Design review of a minibinder against an Actinomycetes cupin domain-containing protein

Target sequence: MAEFFDDAPEATGPREAPETTVPPAPPAPAPAAAPAEPPPHFTLTRAETAATEYVSGQQTYRMLSARGPGLVLEPMLVHIAPGGKREDAYGHAGEEFAFVLEGELLYEVDGVEHRLYPGDSLHLRSSTPHSMYNDTDRVTTVVSVVTPRLF

Starting binder, 66 residues: SPLEEEFALVYIFALWHGKARKFRREIREIKRLVREFRAAGGEEAERIARRMAAAIERLKELIAND

Predicted starting complex, target first:
């Protein structure tokens, strides 16, 4: 009698039943360091360690921190080459932070252009249309953080 | 995984340069492959990883030729 109502919609689909077996993911859990304590939150990336990079023309995007479960920041080091095609501004989900280490960066936010110099930073909700451009003759270096993870 | 990191950088590049909407189908496919990879193990995961790598390279080529 009660079991009939326990088969409420959705949850009783055939998909739920199949042994709940999933092919094993790569080993995720590190051995617990001590009983009943939270997992470590610390990662360190050395500058000389090989890191994931994406190169498009003369622009280089380098991941500064490994991705992992529950982490939300996507920090990267970006080298933005002079010139190139200037694209239309678009918005997307999340937040972005940028800090200029070297060179100058022209940043358009909601149709307004802002010039950033070394030491300047900005922070925006990414749904506001934005774009960046290097209108100088030198490479601009930026540390940027995007949240949340896009996938 | 290094493939997921590479895809993240390419995806962020596409967003910043206004290309993500244009290549949304390619981006969605890679997202699907990532989910399948995370759920798979052994030889199946290796096969999916090869498909992910190829899809990421195709996206990079499309962006470069745009």

The site lies across the target's strands and neighboring loops. Target Y54, Y61, M63, M76 and V146 form a largely nonpolar surface, with E96 and S144 toward one end and loop residues R67, L150 and F151 along an edge. The binder lays the first of its three helices across this surface, while helix 2 reaches target F151 and helix 3 reaches target Y54. All structures and outcomes here are computed predictions, untested by experiment. Each variant is made from and compared with the reference, the best design up to that point.

V34->K, in helix 2, is predicted to be unfavorable against the target. Valine rests against target F151; lysine keeps that contact and adds a hydrogen bond to the F151 backbone, but the salt bridge from binder E4 to target R67 disappears. The added positive charge may disturb that pairing. V34 stays.

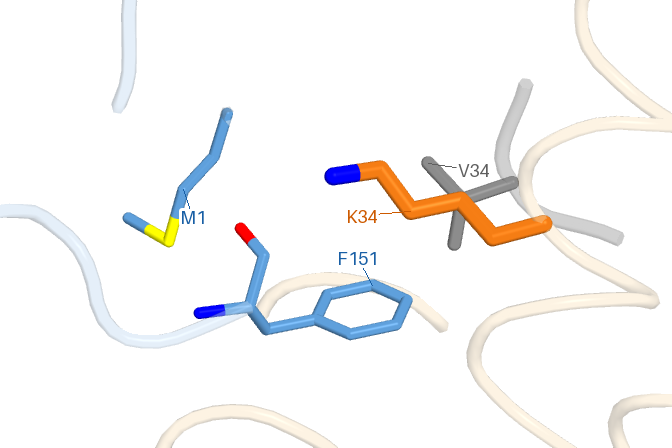
V34->K near target M1 and F151, with the old side chain gray, the new one orange and target residues blue. Dashes in these pictures mark polar contacts in a single prediction; the discussion ignores those that don't recur across predictions.

For F7->L, in helix 1, the predicted effect on binding is neutral. Leucine touches target F151 as phenylalanine does, although binder E4 and A8 lose contact with that ring and E4 loses its salt bridge. Losing the bridge is therefore not always costly, and may not fully explain the previous variant. F7 stays.

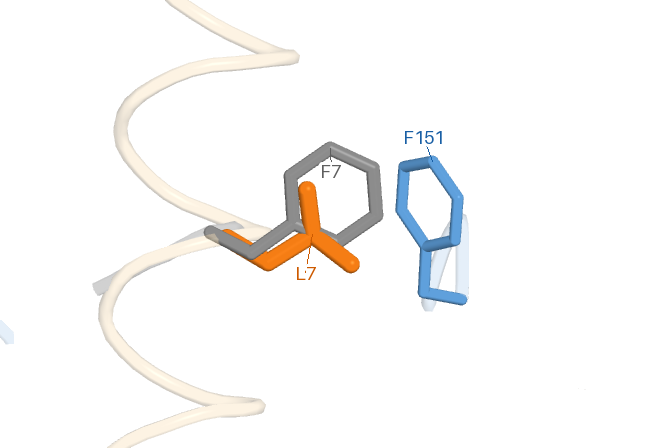
F7->L beside target F151.

With E4->I and G18->F together, the predicted binding outlook is strongly negative, and the binder can no longer be placed reliably. In the reference, E4 pairs with target R67 and leans on F151, while G18, in the loop after helix 1, only grazes target D88 and Y90. Removing the charge or crowding a glycine turn could be responsible, but the two edits cannot be separated. Neither is kept.

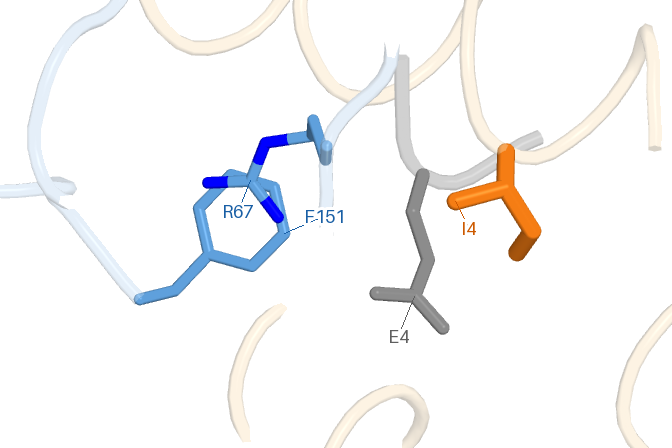
E4->I, overlaid on the reference pose, with target R67 and F151.

A14->L, in helix 1, is computed to be favorable and becomes the reference. Neither side chain makes a lasting target contact. Elsewhere, binder E6 gains contact with target T52, binder I12 with target E74, and binder W16 with target H92, while binder H17 loses its hydrogen bonds to target Q59 and Y61. The benefit appears indirect, perhaps from a shift in how the helix sits.

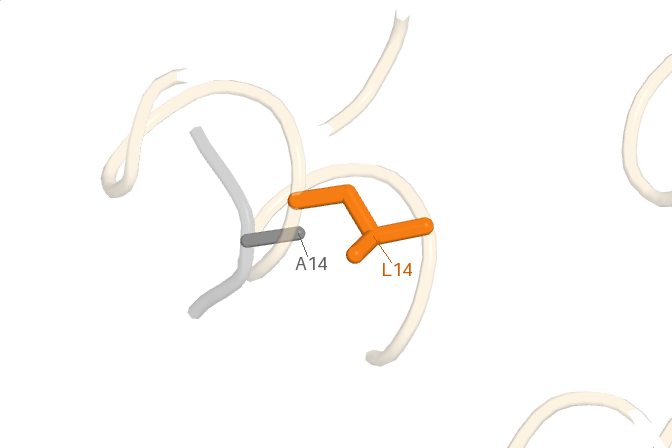
A14->L, with no target residue close enough to draw.

The pair E5->M and H17->L has a very unfavorable predicted effect on binding, leaving no dependable bound structure. In the reference, E5 hydrogen-bonds to target T52 and lies against M63 and R67, while H17, at the far end of helix 1, touches target E87. Both edits put nonpolar side chains beside polar partners, which may explain the loss, though either could dominate. Both are dropped.

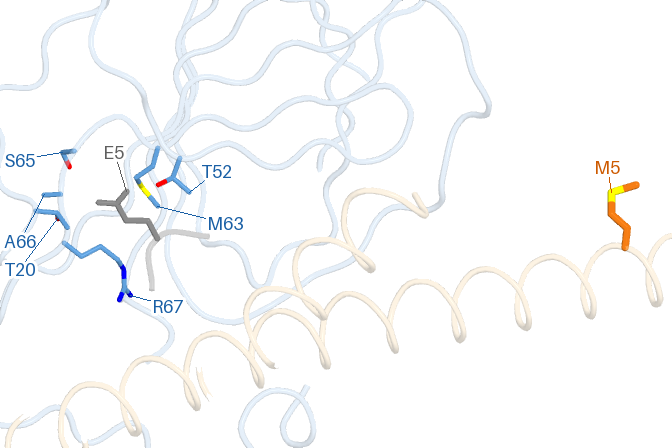
E5->M, overlaid on the reference pose, near target T52, M63 and R67.

For W16->R with R51->E, the modelled binding outlook is positive. W16, in helix 1, lies among target Y61, M76, V78, H92, M132 and V146 and hydrogen-bonds to E96. Arginine gives up most of that packing but stays against Y61, hydrogen-bonds to Y61 and S144, and forms a salt bridge with E96. A long, positively charged hydrogen-bond donor plausibly suits this pocket's acid and hydroxyls. Binder position 51, in helix 3, has no persistent target contact before or after, so R16 is the likelier contributor, although this variant does not isolate it. Both edits enter the reference.

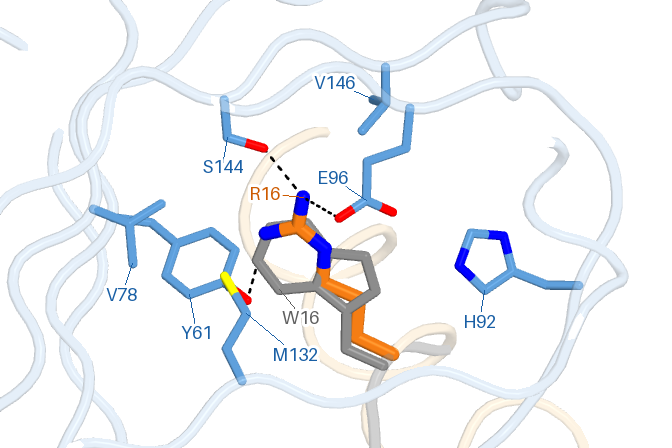
W16->R among target Y61, H92, E96, M132 and S144.

R16->V is predicted to be unfavorable. Valine only brushes target Y61, Y90 and H92, and the salt bridge and hydrogen bonds are gone. It seems too short to fill the pocket as tryptophan does, and it has none of arginine's polar chemistry. R16 stays.

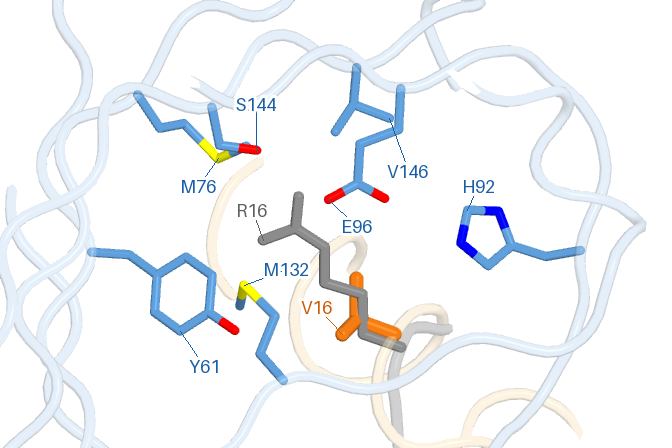
R16->V with target Y61, H92, E96 and S144.

The expected effect of V10->I on binding is neutral. Both branched side chains sit against target Y54 from helix 1, and the extra carbon finds no new partner. V10 is retained.

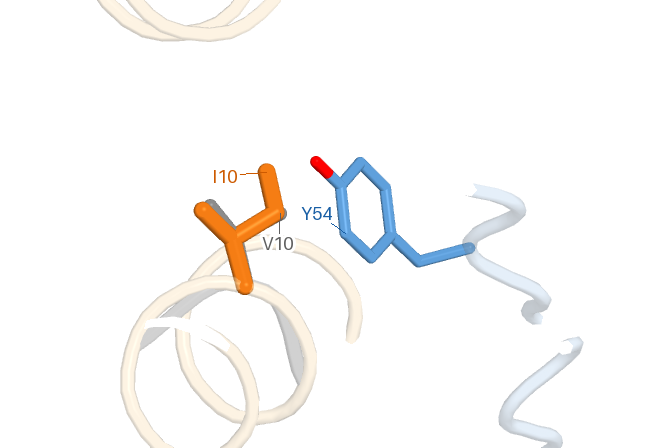
V10->I beside target Y54.

For L14->A, the predicted binding outlook is positive, and the restored alanine joins the reference. Position 14 still has no stable target contact; binder I12 gains packing against target Y61 as binder R16 loses it. The opposite edit is favored before R16 and E51 are present, so the preference may depend on the surrounding sequence. The contacts do not settle why.

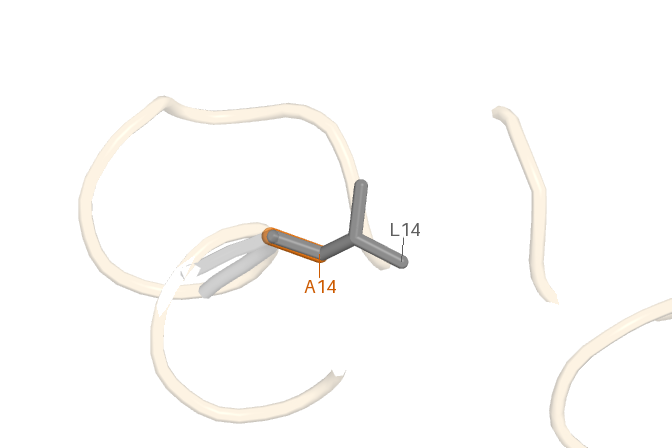
L14->A, with no target residue within drawing range.

E5->D has no appreciable predicted effect. The shorter acid still touches target T52 and M63, but loses the hydrogen bond to T52 and the contact with R67. Those interactions appear dispensable, at least while the side chain stays acidic. The reference keeps E5.

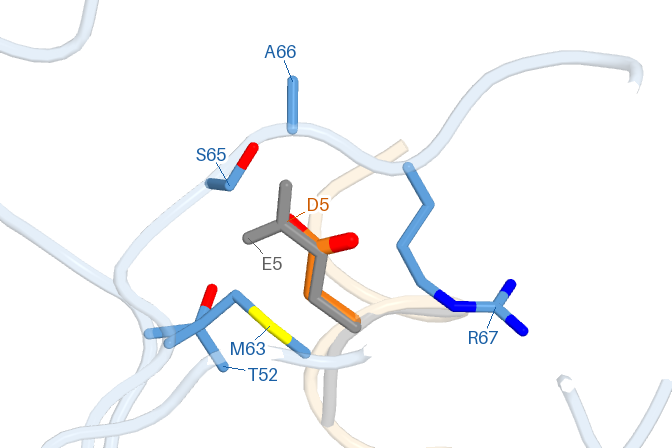
E5->D near target T52, M63 and R67.

A8->F, in helix 1, is computed to be neutral for binding. Alanine touches target R67 and F151, whereas the ring spreads across target M63, E74, M76, V146, L150 and F151. Binder I12 meanwhile trades target E74 for L150. There is evidently room for a ring, but the broader contact brings no advantage, and A8 stays.

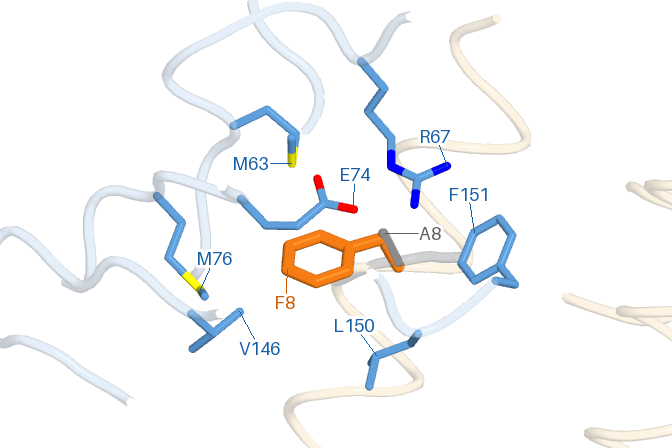
A8->F among target M63, E74, M76, V146, L150 and F151.

With L9->F, the predicted binding outlook is strongly negative. Leucine, in the middle of helix 1, nestles among target T52, E53, Y54, Y61, R62, M63 and M76. Phenylalanine reaches all of these except E53, and binder E6 loses target T52. Such modest contact changes hardly explain so large a drop; a bigger, flat ring may fit poorly where leucine is snug. L9 stays.

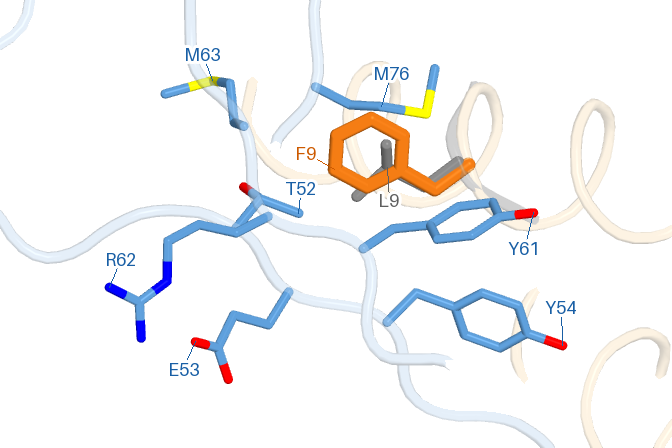
L9->F among target T52, Y54, Y61, M63 and M76.

P2->D makes essentially no predicted difference. At the start of helix 1, either residue only skims target T52, so the interface changes little. The edit is not kept.

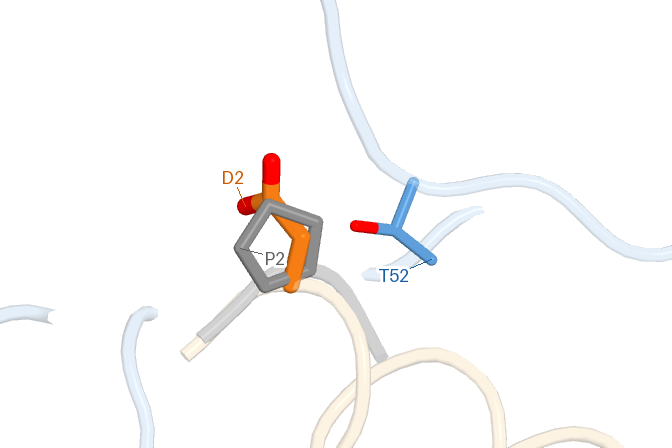
P2->D near target T52.

The combined effect of E4->D and R38->E is predicted to be neutral for binding. Aspartate preserves the salt bridge to target R67 and the contact with F151. In helix 2, the second edit removes a positive charge close to target R67 and R149, but glutamate finds no steady partner. The charges look better matched, yet the pair brings no gain and is not carried forward.

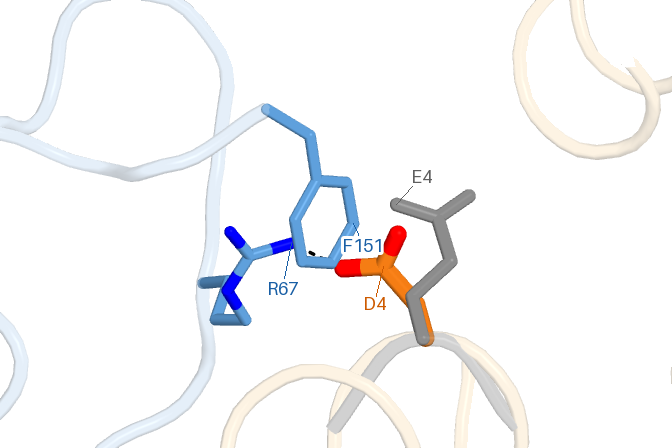
E4->D with target R67 and F151.

For Y11->L, in helix 1, the modelled binding outlook is neutral. Tyrosine lies against target L150 and F151, while leucine holds only L150. Other binder residues also cover F151, which may make that contact expendable. Y11 remains.

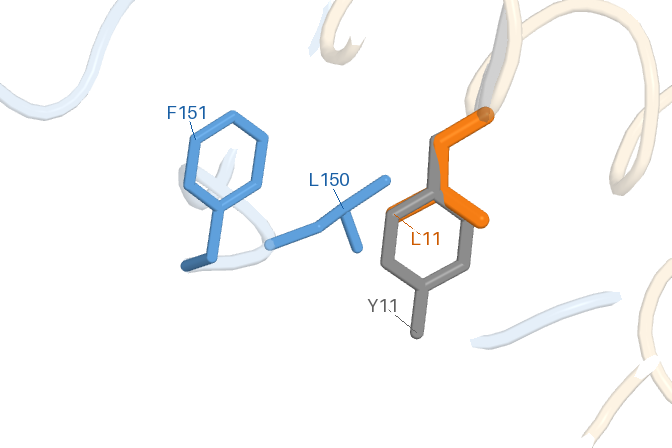
Y11->L beside target L150 and F151.

R38->Q is predicted to have no real effect. Glutamine removes the like charge near target R67 and R149 without forming a lasting contact. Together with the glutamate variant, this suggests that the repulsion costs little. R38 stays.

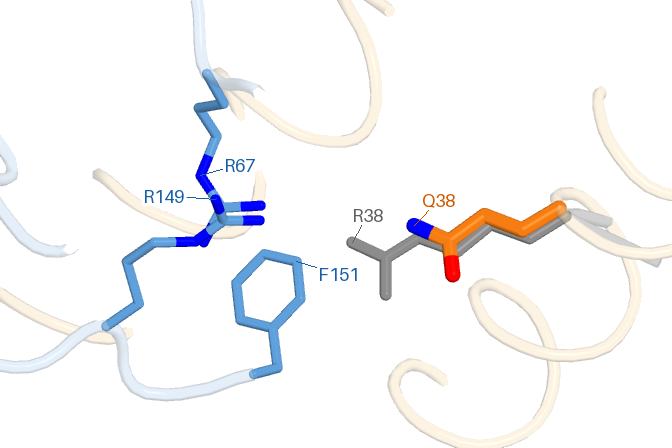
R38->Q near target R67, R149 and F151.

The computed effect of I63->A, in helix 3, is unfavorable for binding. Isoleucine only grazes target Y54 and S56, and alanine still grazes Y54, so the interface explains little. The larger side chain may instead support the binder's own helical packing. I63 is retained.

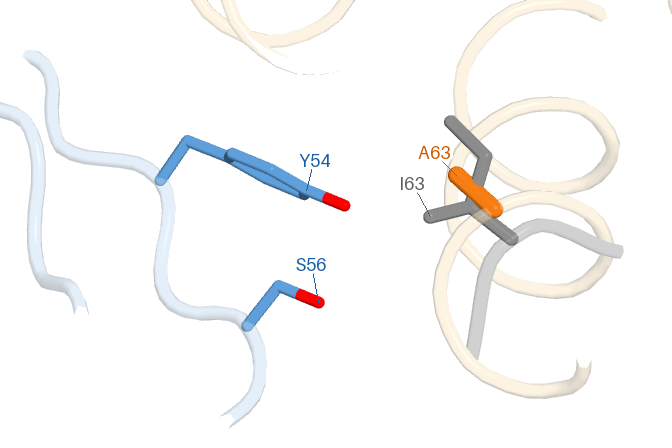
I63->A near target Y54 and S56.

The best design overall differs from the start only by W16->R and R51->E, position 14 having returned to alanine. It is predicted to be far better than the starting binder, and its interface is modelled with confidence.

Final sequence: SPLEEEFALVYIFALRHGKARKFRREIREIKRLVREFRAAGGEEAERIAREMAAAIERLKELIAND

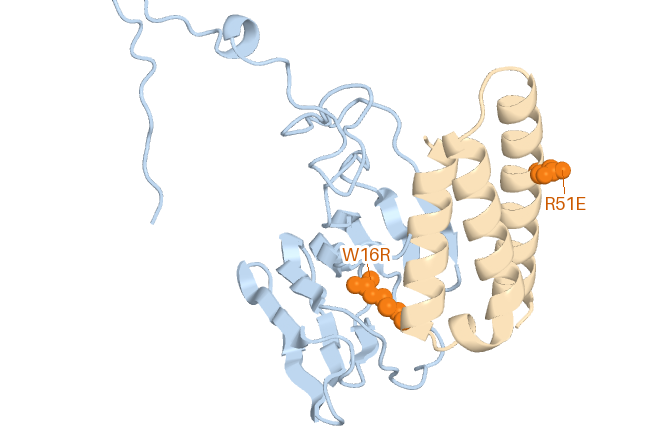
The final complex, with the target pale blue, the binder pale orange and side chains that differ from the start as orange spheres.

The predictions favor a helix that presents a nonpolar face to the target's strands. Binder position 9 prefers leucine to phenylalanine against target Y54, Y61, M63 and M76, flanked by valine or isoleucine at 10. Binder I12, F13 and L15 extend that face, though no variant tests them. At binder position 16, the favored side chain is arginine, reaching target E96, Y61 and S144, with the caveat that its gain over tryptophan comes together with E51.

Around target L150 and F151 the predictions are more permissive, accepting leucine at binder position 7 or 11 and phenylalanine at 8. Either acid serves at binder positions 4 and 5 near target R67, and the charge at 38 matters little. They disfavor phenylalanine at 9, valine at 16, lysine at 34 and alanine at 63, along with the paired nonpolar replacements at 4 and 18 or at 5 and 17. Adding contacts does not by itself improve predicted binding; shape and chemistry in the pockets around binder positions 9 and 16 appear to matter more.